Side-chain requirements of an antibody Fv designed against ribosomal protein S25e

The starting design is an antibody Fv modelled against 30S ribosomal protein S25e from a Candidatus Bathyarchaeota archaeon. All structures and binding outcomes described here are computed, and none comes from experiment. Residues are numbered sequentially along each chain, and the antibody's are marked heavy or light.

Target sequence: MSQGPREKKVGAIEIPDPNSKEVMGALKSMKAITPTAVAAQFNLKVSAAKKMLEELESQNKIKLEASSSNLKVYSLVSS

Starting design: VH: EVQLVESGGGLIQPGGSLRLSCVVSGFDVSKHGMSWIRQAPGKGLEWVSVILTSGSIYYADSVKGRFTISRDSSQNTLYLQMNSLRAEDTAVYYCARIGQGFDAWGQGTLVTVSS VL: DIQMTQSPSPLSASVGDRVTITCQASQDVFPFLNWYQQKPGKAPKLLIHDAKKLQAGVPSRFSGSGSGTDFTFTISSLQPEDIATYYCQQTFSTGSTFGGGTKVEIK

Co-folded model of the target and the binder:
């Protein structure tokens, strides 16, 4: 398993394309879509996860179900 | 009542430029995604460009670098600046509002690019 | 680019027939597929969004189904006013694409 300690940081972790099937597949498997859950899933800062979700909302792919000052919960617009 | 009215179409030679306008009423052009779609005579629908509420803008590969989408909230108008026009850009151009699909359309404006 | 293949095109049917149009995407578009009707000389009209959700005011004889790559649009009992061209549209990618259209004619 020793890939050399450098393997995991050789490439910077890229922010995934919010419009990729990888992102949509992950969101489809979530019971509740939150910035924290997305950040954990894709190893992102929460701020990047928030931007990803805002972009998807602007595209009408997710909808806001609940919101408070520091929490937004989304669902897919699919049935 | 929601209305979208396109204008600015006409006959132009290849290499020329036109600016299309889409004046909307019944909603704020900045509060919805907006798109341009075209239809060549006797052909199907082809998506051209979109501007989202986030400010993100996307273009079809066939028009990238030649066309620019924009909007002006004070005039409630969507624009398409078309440069370096080609014969294959000949089409009726529609503007459309993005809701849960393209749920409101104008009646279109004809652009003819002919030498 | 995501390619959308519609079939059949064209389609002839009798009044009262069940009409089925299919749309196949070159890759998974999840449920992000819409159906439009376009009558000659008119702008397209949205009938169904997100694969199966009927727009308000659209008659219940129209329906949609499917997800992923294979989608179906159905007119349960064809009416004379349903003569039109029908288009599918994927909206999963930011470069949304339309199918080639299916012209429905009454024989």
């Amino acid at each position: 398993m020793s890939q050399g300690p450098r393997e995991k940081k050789v490439g910077a972790i890229e922010i995934p394309d919010p419009n990729s099937k990888e992102v949509m597949g992950a969101l489809k498997s979530m019971k509740a879509i939150t910035p924290t859950a997305v950040a954990a899933q894709f190893n992102l800062k929460v701020s990047a996860a928030k931007k990803m979700l805002e972009e998807l909302e602007s595209q009408n792919k997710i909808k806001l179900e609940a919101s408070s000052s520091n929490l937004k919960v989304y669902s897919l617009v699919s049935s | 009542e929601v209305q979208l009215v396109e204008s600015g179409g006409g006959l132009i030679q290849p290499g020329g430029s036109l600016r299309l306008s889409c004046v909307v009423s019944g909603f704020d052009v900045s509060k919805h995604g907006m798109s341009w779609i075209r239809q060549a005579p006797g052909k199907g629908l082809e998506w051209v460009s979109v501007i989202l509420t986030s400010g993100s803008i996307y273009y079809a590969d066939s028009v990238k670098g030649r066309f620019t989408i924009s909007r002006d909230s004070s005039q409630n108008t969507l624009y398409l600046q078309m440069n370096s026009l080609r014969a294959e850009d000949t089409a009726v151009y529609y503007c459309a509002r993005i809701g849960q699909g393209f749920d409101a359309w104008g009646q279109g404006t004809l652009v003819t690019v002919s030498s | 680019d995501i390619q959308m293949t519609q079939s059949p095109s064209p389609l002839s049917a009798s009044v009262g027939d069940r009409v089925t149009i299919t749309c196949q995407a070159s890759q998974d578009v999840f449920p992000f597929l819409n159906w439009y009707q376009q009558k000659p000389g008119k702008a397209p009209k949205l009938l169904i969004h997100d694969a199966k959700k009927l727009q308000a005011g659209v008659p219940s004889r129209f329906s949609g189904s499917g997800s992923g790559t294979d989608f179906t649009f159905t007119i349960s009992s064809l009416q004379p006013e349903d003569i039109a061209t029908y288009y599918c549209q994927q909206t999963f990618s930011t470069g949304s694409t339309f199918g080639g259209g299916t012209k429905v004619e009454i024989k």

On the heavy chain, CDR-H2 lies against a target helix, where Ser54, Ser56 and Tyr58 hydrogen-bond to target Glu55 and Leu52 rests on target Gln59. The backbone of heavy Gly99 bonds to target Asn60. Light Phe30, Phe32 and Phe92 gather around target Met24, covering parts of a second helix and the neighbouring target Lys61. Light Pro31 and Lys53 meet the target's C-terminal residues, and light Thr94 lies on target Asn19.

(1) Modelling heavy L52P + light F30I + light T91A suggests far poorer binding than for the starting design. The mutant has no reliable pose. Heavy Leu52 originally rests on target Gln59, light Phe30 spans target Lys21, Met24, Gly25 and Lys28, and light Thr91 grazes target Lys61. Proline may distort CDR-H2, and isoleucine may cover less of the helix than a ring does, but the effects cannot be separated.

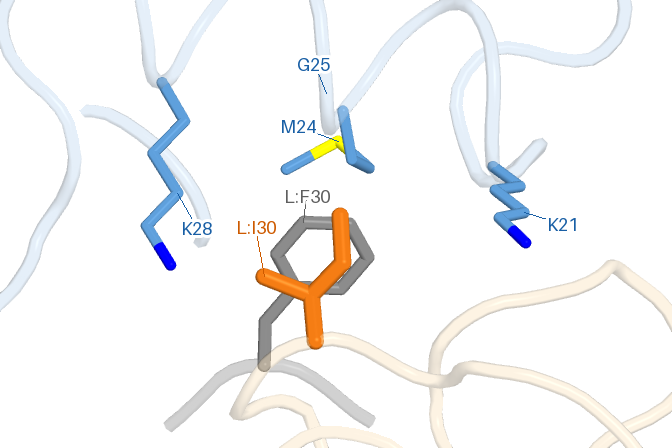
Light F30I beside target Lys21, Met24, Gly25 and Lys28, with the old side chain gray, the new one orange and the target's residues blue. These views use one predicted model apiece and draw its polar contacts as dashes; the text follows the consensus of the predictions, so the two can differ.

(2) Light F32L is predicted to be strongly affinity-reducing. In CDR-L1, the phenylalanine lies against target Met24 and Lys61, whereas with leucine the complex cannot be placed with confidence. Hydrophobicity alone therefore seems insufficient. A flat ring probably suits the methionine and the lysine's aliphatic stem better than a smaller, branched group.

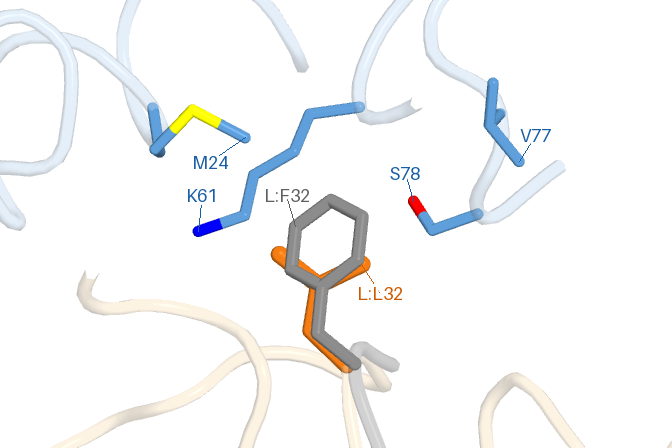
Light F32L with target Met24, Lys61, Val77 and Ser78.

(3) For light K52Q, we would expect binding on par with that of the starting design, which remains the best design so far. This CDR-L2 lysine only brushes target Ser79, and the glutamine makes no lasting contact. The charge at this peripheral position appears to contribute little.

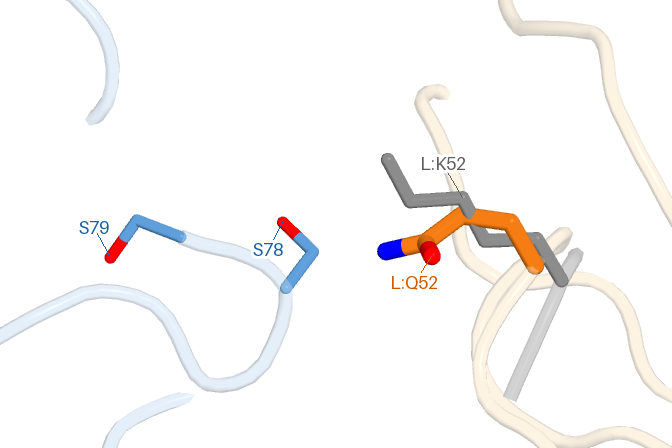
Light K52Q near target Ser78 and Ser79.

(4) Heavy G99L is expected to leave the antibody about as able to bind the target, and is not retained. Glycine and leucine both hydrogen-bond to target Asn60 through the CDR-H3 backbone. A main-chain bond needs no particular side chain, which may explain the tolerance.

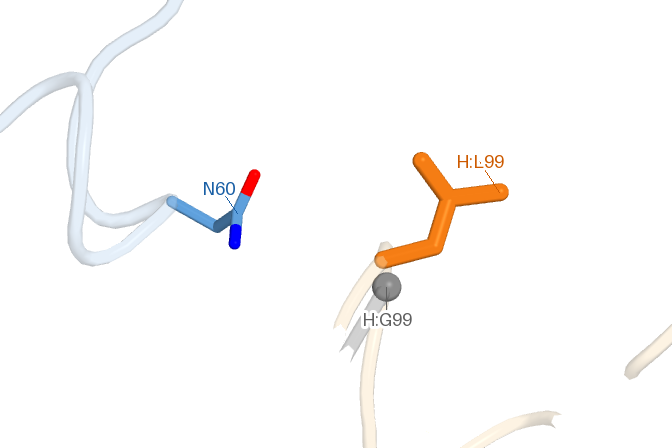
Heavy G99L beside target Asn60.

(5) The calculation for heavy S54D + heavy Y58F + light D50N suggests much poorer binding. No dependable pose emerges. Before mutation, heavy Ser54 and Tyr58 hydrogen-bond to target Glu55, and light Asp50 skims target Val77. Aspartate brings a negative charge near the glutamate while phenylalanine removes a donor hydroxyl. Either could be costly, although no mutation is tested alone.

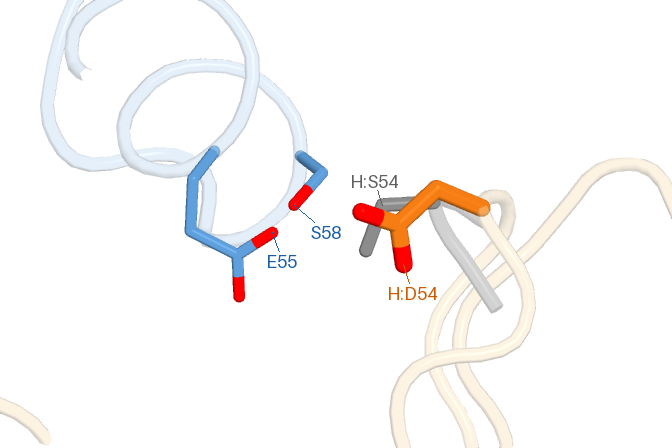
Heavy S54D, laid onto the earlier design's pose, with target Glu55 and Ser58.

(6) Light G95V is predicted to be affinity-enhancing, and this mutant becomes the best design so far. Neither glycine nor valine at this CDR-L3 position holds a steady contact with the target, so the contacts do not explain the gain. Valine might restrict the loop that carries light Phe92, but that is conjecture.

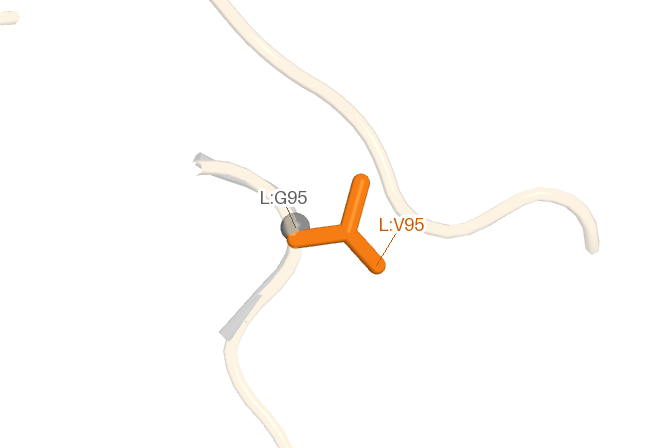
Light G95V, with no target residue close enough to be drawn.

(7) With light F32Y, we would expect weaker binding than for the best design so far, which carries light Val95. The tyrosine still lies on target Met24 and Lys61, but its surroundings shift. Backbone hydrogen bonds appear from heavy Gly99 to target Asn60, light Thr91 to target Lys61 and light Phe92 to target Asn19. Meanwhile, light Phe92 leaves target Lys21 and light Thr94 leaves target Asn19. The added hydroxyl may disturb the packing by more than these bonds repay.

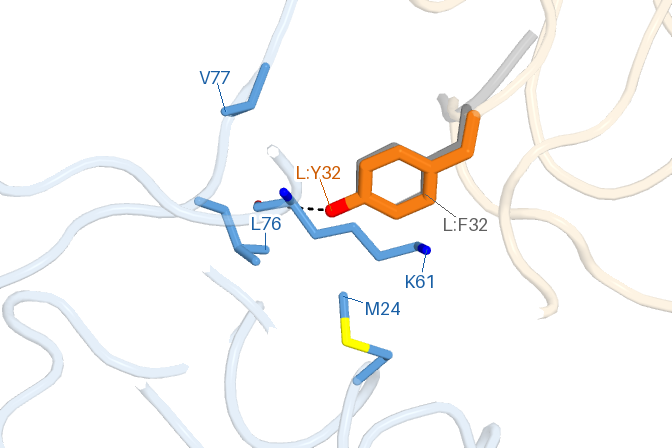
Light F32Y with target Met24, Lys61, Leu76 and Val77.

(8) Heavy L52M + heavy S56I + light F92P is expected to leave the antibody far less able to bind. Its position on the target becomes uncertain. In the parent, heavy Leu52 meets target Gln59 and heavy Ser56 bonds to target Glu55, while light Phe92 covers target Lys21 and Met24 and bonds through its backbone to target Lys61. Isoleucine lacks the serine's hydroxyl, and proline both removes the aromatic ring and constrains the backbone. Any of the mutations could contribute.

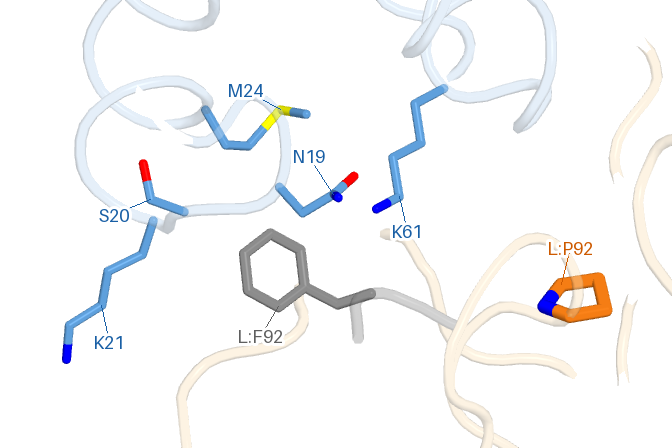
Light F92P, laid onto the earlier design's pose, with target Asn19, Ser20, Lys21, Met24 and Lys61.

(9) Modelling heavy S54L suggests essentially unchanged binding, and the serine stays. Leucine gives up the hydrogen bond to target Glu55 and settles against target Glu54 and Ser58, while heavy Tyr58 also loses its bond to Glu55. New packing along the helix may offset the lost polar contacts, so position 54 need not be a donor.

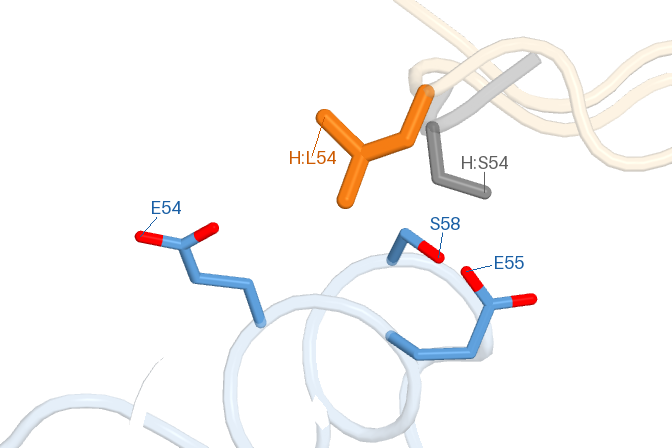
Heavy S54L with target Glu54, Glu55 and Ser58.

(10) Heavy I98V is predicted to be affinity-enhancing, and joins light G95V in the best design so far. Isoleucine and valine both make only glancing contact with target Asn60. Removing a methyl group may let CDR-H3 settle more comfortably, though the contacts show no cause.

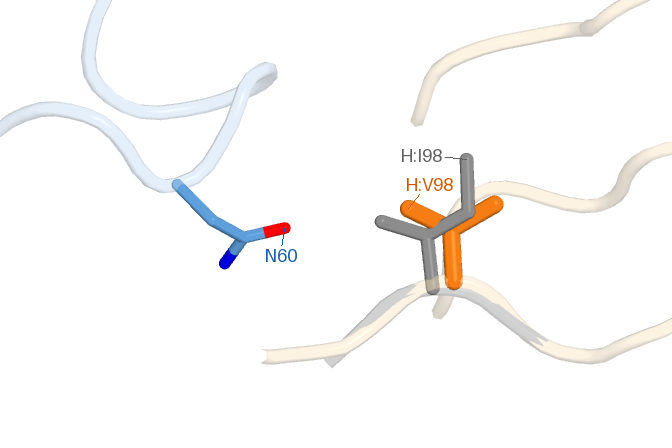
Heavy I98V beside target Asn60.

(11) For light F92L, we would expect binding weaker than that of the best design so far. Leucine keeps the contact with target Met24, but its backbone bonds to target Asn19 instead of Lys61, which now bonds to the backbone of light Thr91. Light Phe30 loses its packing on target Lys21, Met24 and Lys28. Target Lys28 instead forms a salt bridge with light Asp28 and a hydrogen bond with the light Phe30 backbone. The ring at 92 thus seems to support neighbouring packing that these polar contacts cannot replace.

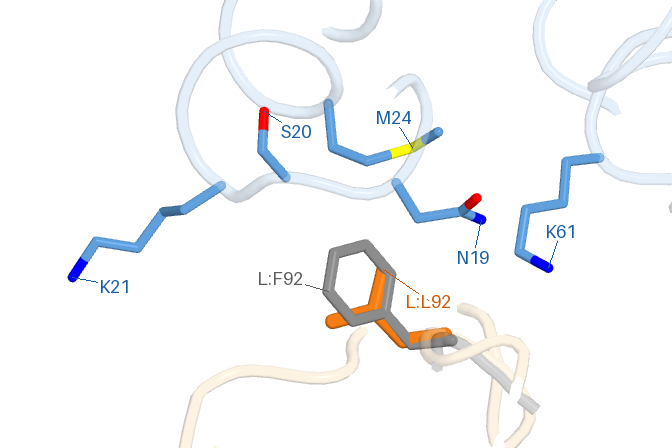
Light F92L with target Asn19, Ser20, Lys21, Met24 and Lys61.

(12) Heavy Y58D + light D28P + light F92V is expected to leave the antibody much less able to bind. No trustworthy pose is found. The mutations replace a hydrogen-bond partner of target Glu55 with a like charge, remove an aspartate at the edge of target Lys21, and take a ring off target Met24. The previous mutant makes light position 92 a plausible contributor, but its share is unknown.

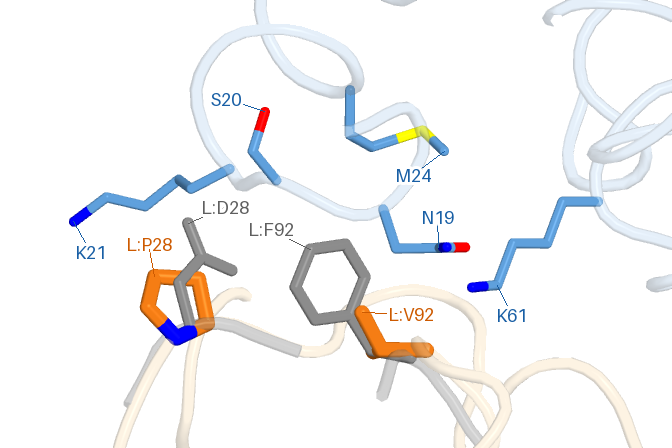
Light F92V and light D28P, laid onto the earlier design's pose, with target Asn19, Ser20, Lys21, Met24 and Lys61.

(13) The calculation for light F32D suggests far poorer binding. The ring against target Met24 and Lys61 is gone, and the model no longer settles on a pose. Although aspartate could in principle pair with the lysine, it offers the methionine little nonpolar surface. Taken with leucine and tyrosine, this points to a site that prefers an unsubstituted aromatic ring.

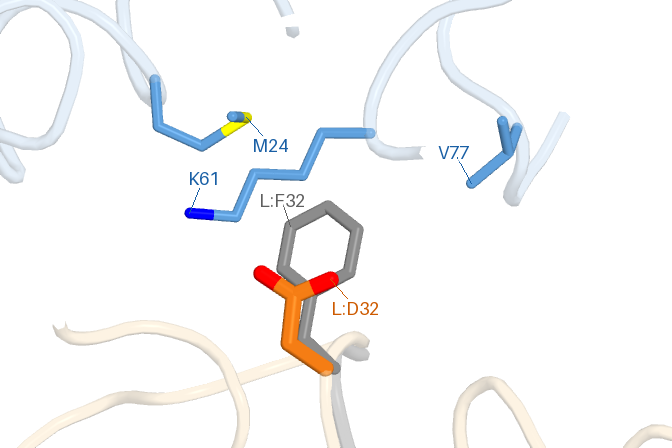
Light F32D, laid onto the earlier design's pose, with target Met24, Lys61 and Val77.

(14) Heavy S54G + heavy Y58N + light K53V is predicted to be strongly affinity-reducing. In the parent, heavy Ser54 hydrogen-bonds to target Glu55 and Ser58, and heavy Tyr58 to Glu55. Light Lys53 bonds to the backbone of target Val77 and rests on target Ser78. None of the replacements keeps a steady contact. The shorter residues probably fail to reach, loosening separate parts of the interface at once, but their individual costs are unresolved.

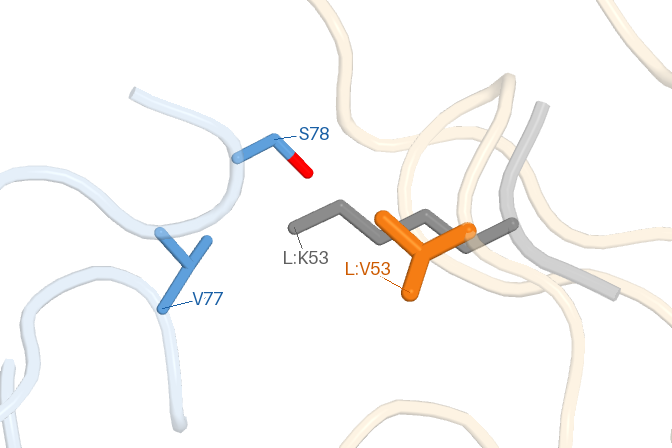
Light K53V with target Val77 and Ser78.

(15) With light D28K, we would expect binding far weaker than that of the best design so far. The CDR-L1 aspartate only grazes target Lys21, yet the lysine mutant has no credible pose. So slight a contact hardly explains the loss. Repulsion from target Lys21 and Lys28 is a reasonable inference, since charge acts beyond touching distance.

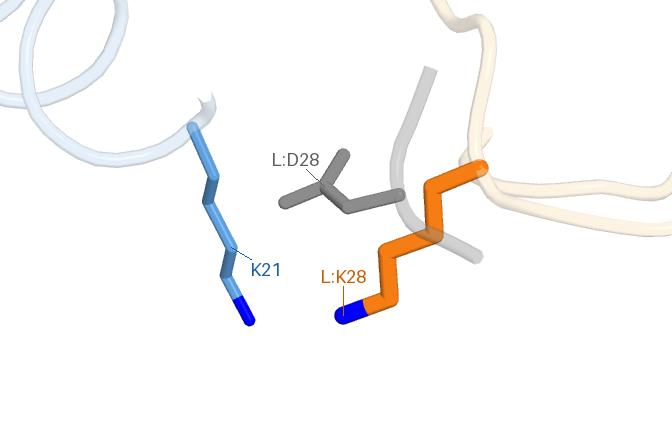
Light D28K beside target Lys21.

(16) Heavy L52Y + heavy S54H + light D50L is expected to leave the antibody better able to bind, and becomes the best design so far. Heavy Tyr52 extends the leucine's contact with target Gln59 to target Ser58. Heavy His54 exchanges the serine's hydrogen bonds for packing on target Ser58. Light Leu50 lies against target Val77, which the aspartate hardly reached. Heavy Gln100 also gains a bond to the backbone of target Asn60, while light Lys53 slips off target Ser78. Broader packing plausibly underlies the gain, but no single mutation can be credited.

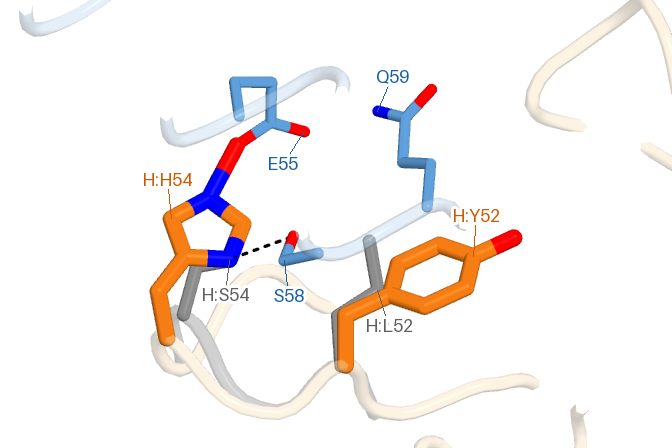
Heavy L52Y and heavy S54H with target Glu55, Ser58 and Gln59.

The best design overall carries heavy L52Y + heavy S54H + heavy I98V + light D50L + light G95V. Its interface is modelled with confidence, and it is predicted to bind far better than the starting design.

Final design: VH: EVQLVESGGGLIQPGGSLRLSCVVSGFDVSKHGMSWIRQAPGKGLEWVSVIYTHGSIYYADSVKGRFTISRDSSQNTLYLQMNSLRAEDTAVYYCARVGQGFDAWGQGTLVTVSS VL: DIQMTQSPSPLSASVGDRVTITCQASQDVFPFLNWYQQKPGKAPKLLIHLAKKLQAGVPSRFSGSGSGTDFTFTISSLQPEDIATYYCQQTFSTVSTFGGGTKVEIK

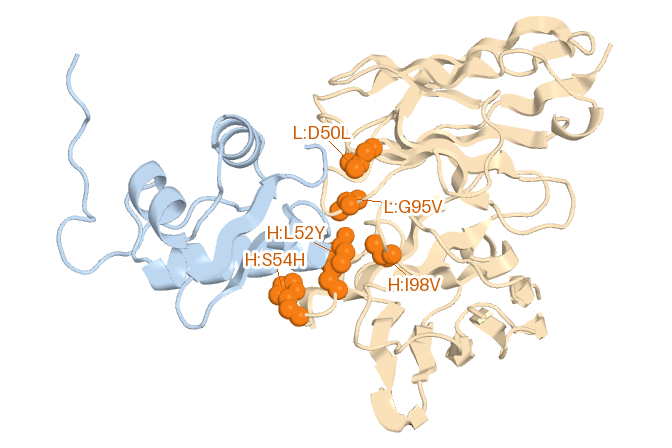
The whole final complex, with the target pale blue, the antibody pale orange and the side chains that differ from the start as orange spheres.

The predictions favor an aromatic cluster over target Met24 and the flanking lysines. Phenylalanine outperforms the alternatives tried at light 32 and 92, and light Phe30 completes the cluster, although it is never changed alone. On the other helix, the favored design offers hydroxyls to target Glu55 from heavy Ser56 and Tyr58, and rings from heavy 52 and 54 to the surface around target Ser58 and Gln59. Target Asn60 is met by the heavy Gly99 backbone and heavy Gln100. Target Val77 takes nonpolar packing from light Leu50 and a backbone hydrogen bond from light Lys53. Valine is preferred at heavy 98 and light 95, for reasons the contacts leave open.

The predictions argue against shrinking the rings at light 32 and 92, adding a hydroxyl or charge at light 32, and placing a positive charge at light 28. With less certainty, since the evidence comes from combined mutations, they also disfavor acidic residues facing target Glu55 and prolines in the contacting loops. Throughout, new polar bonds appear to be a poor exchange for the packing around target Met24.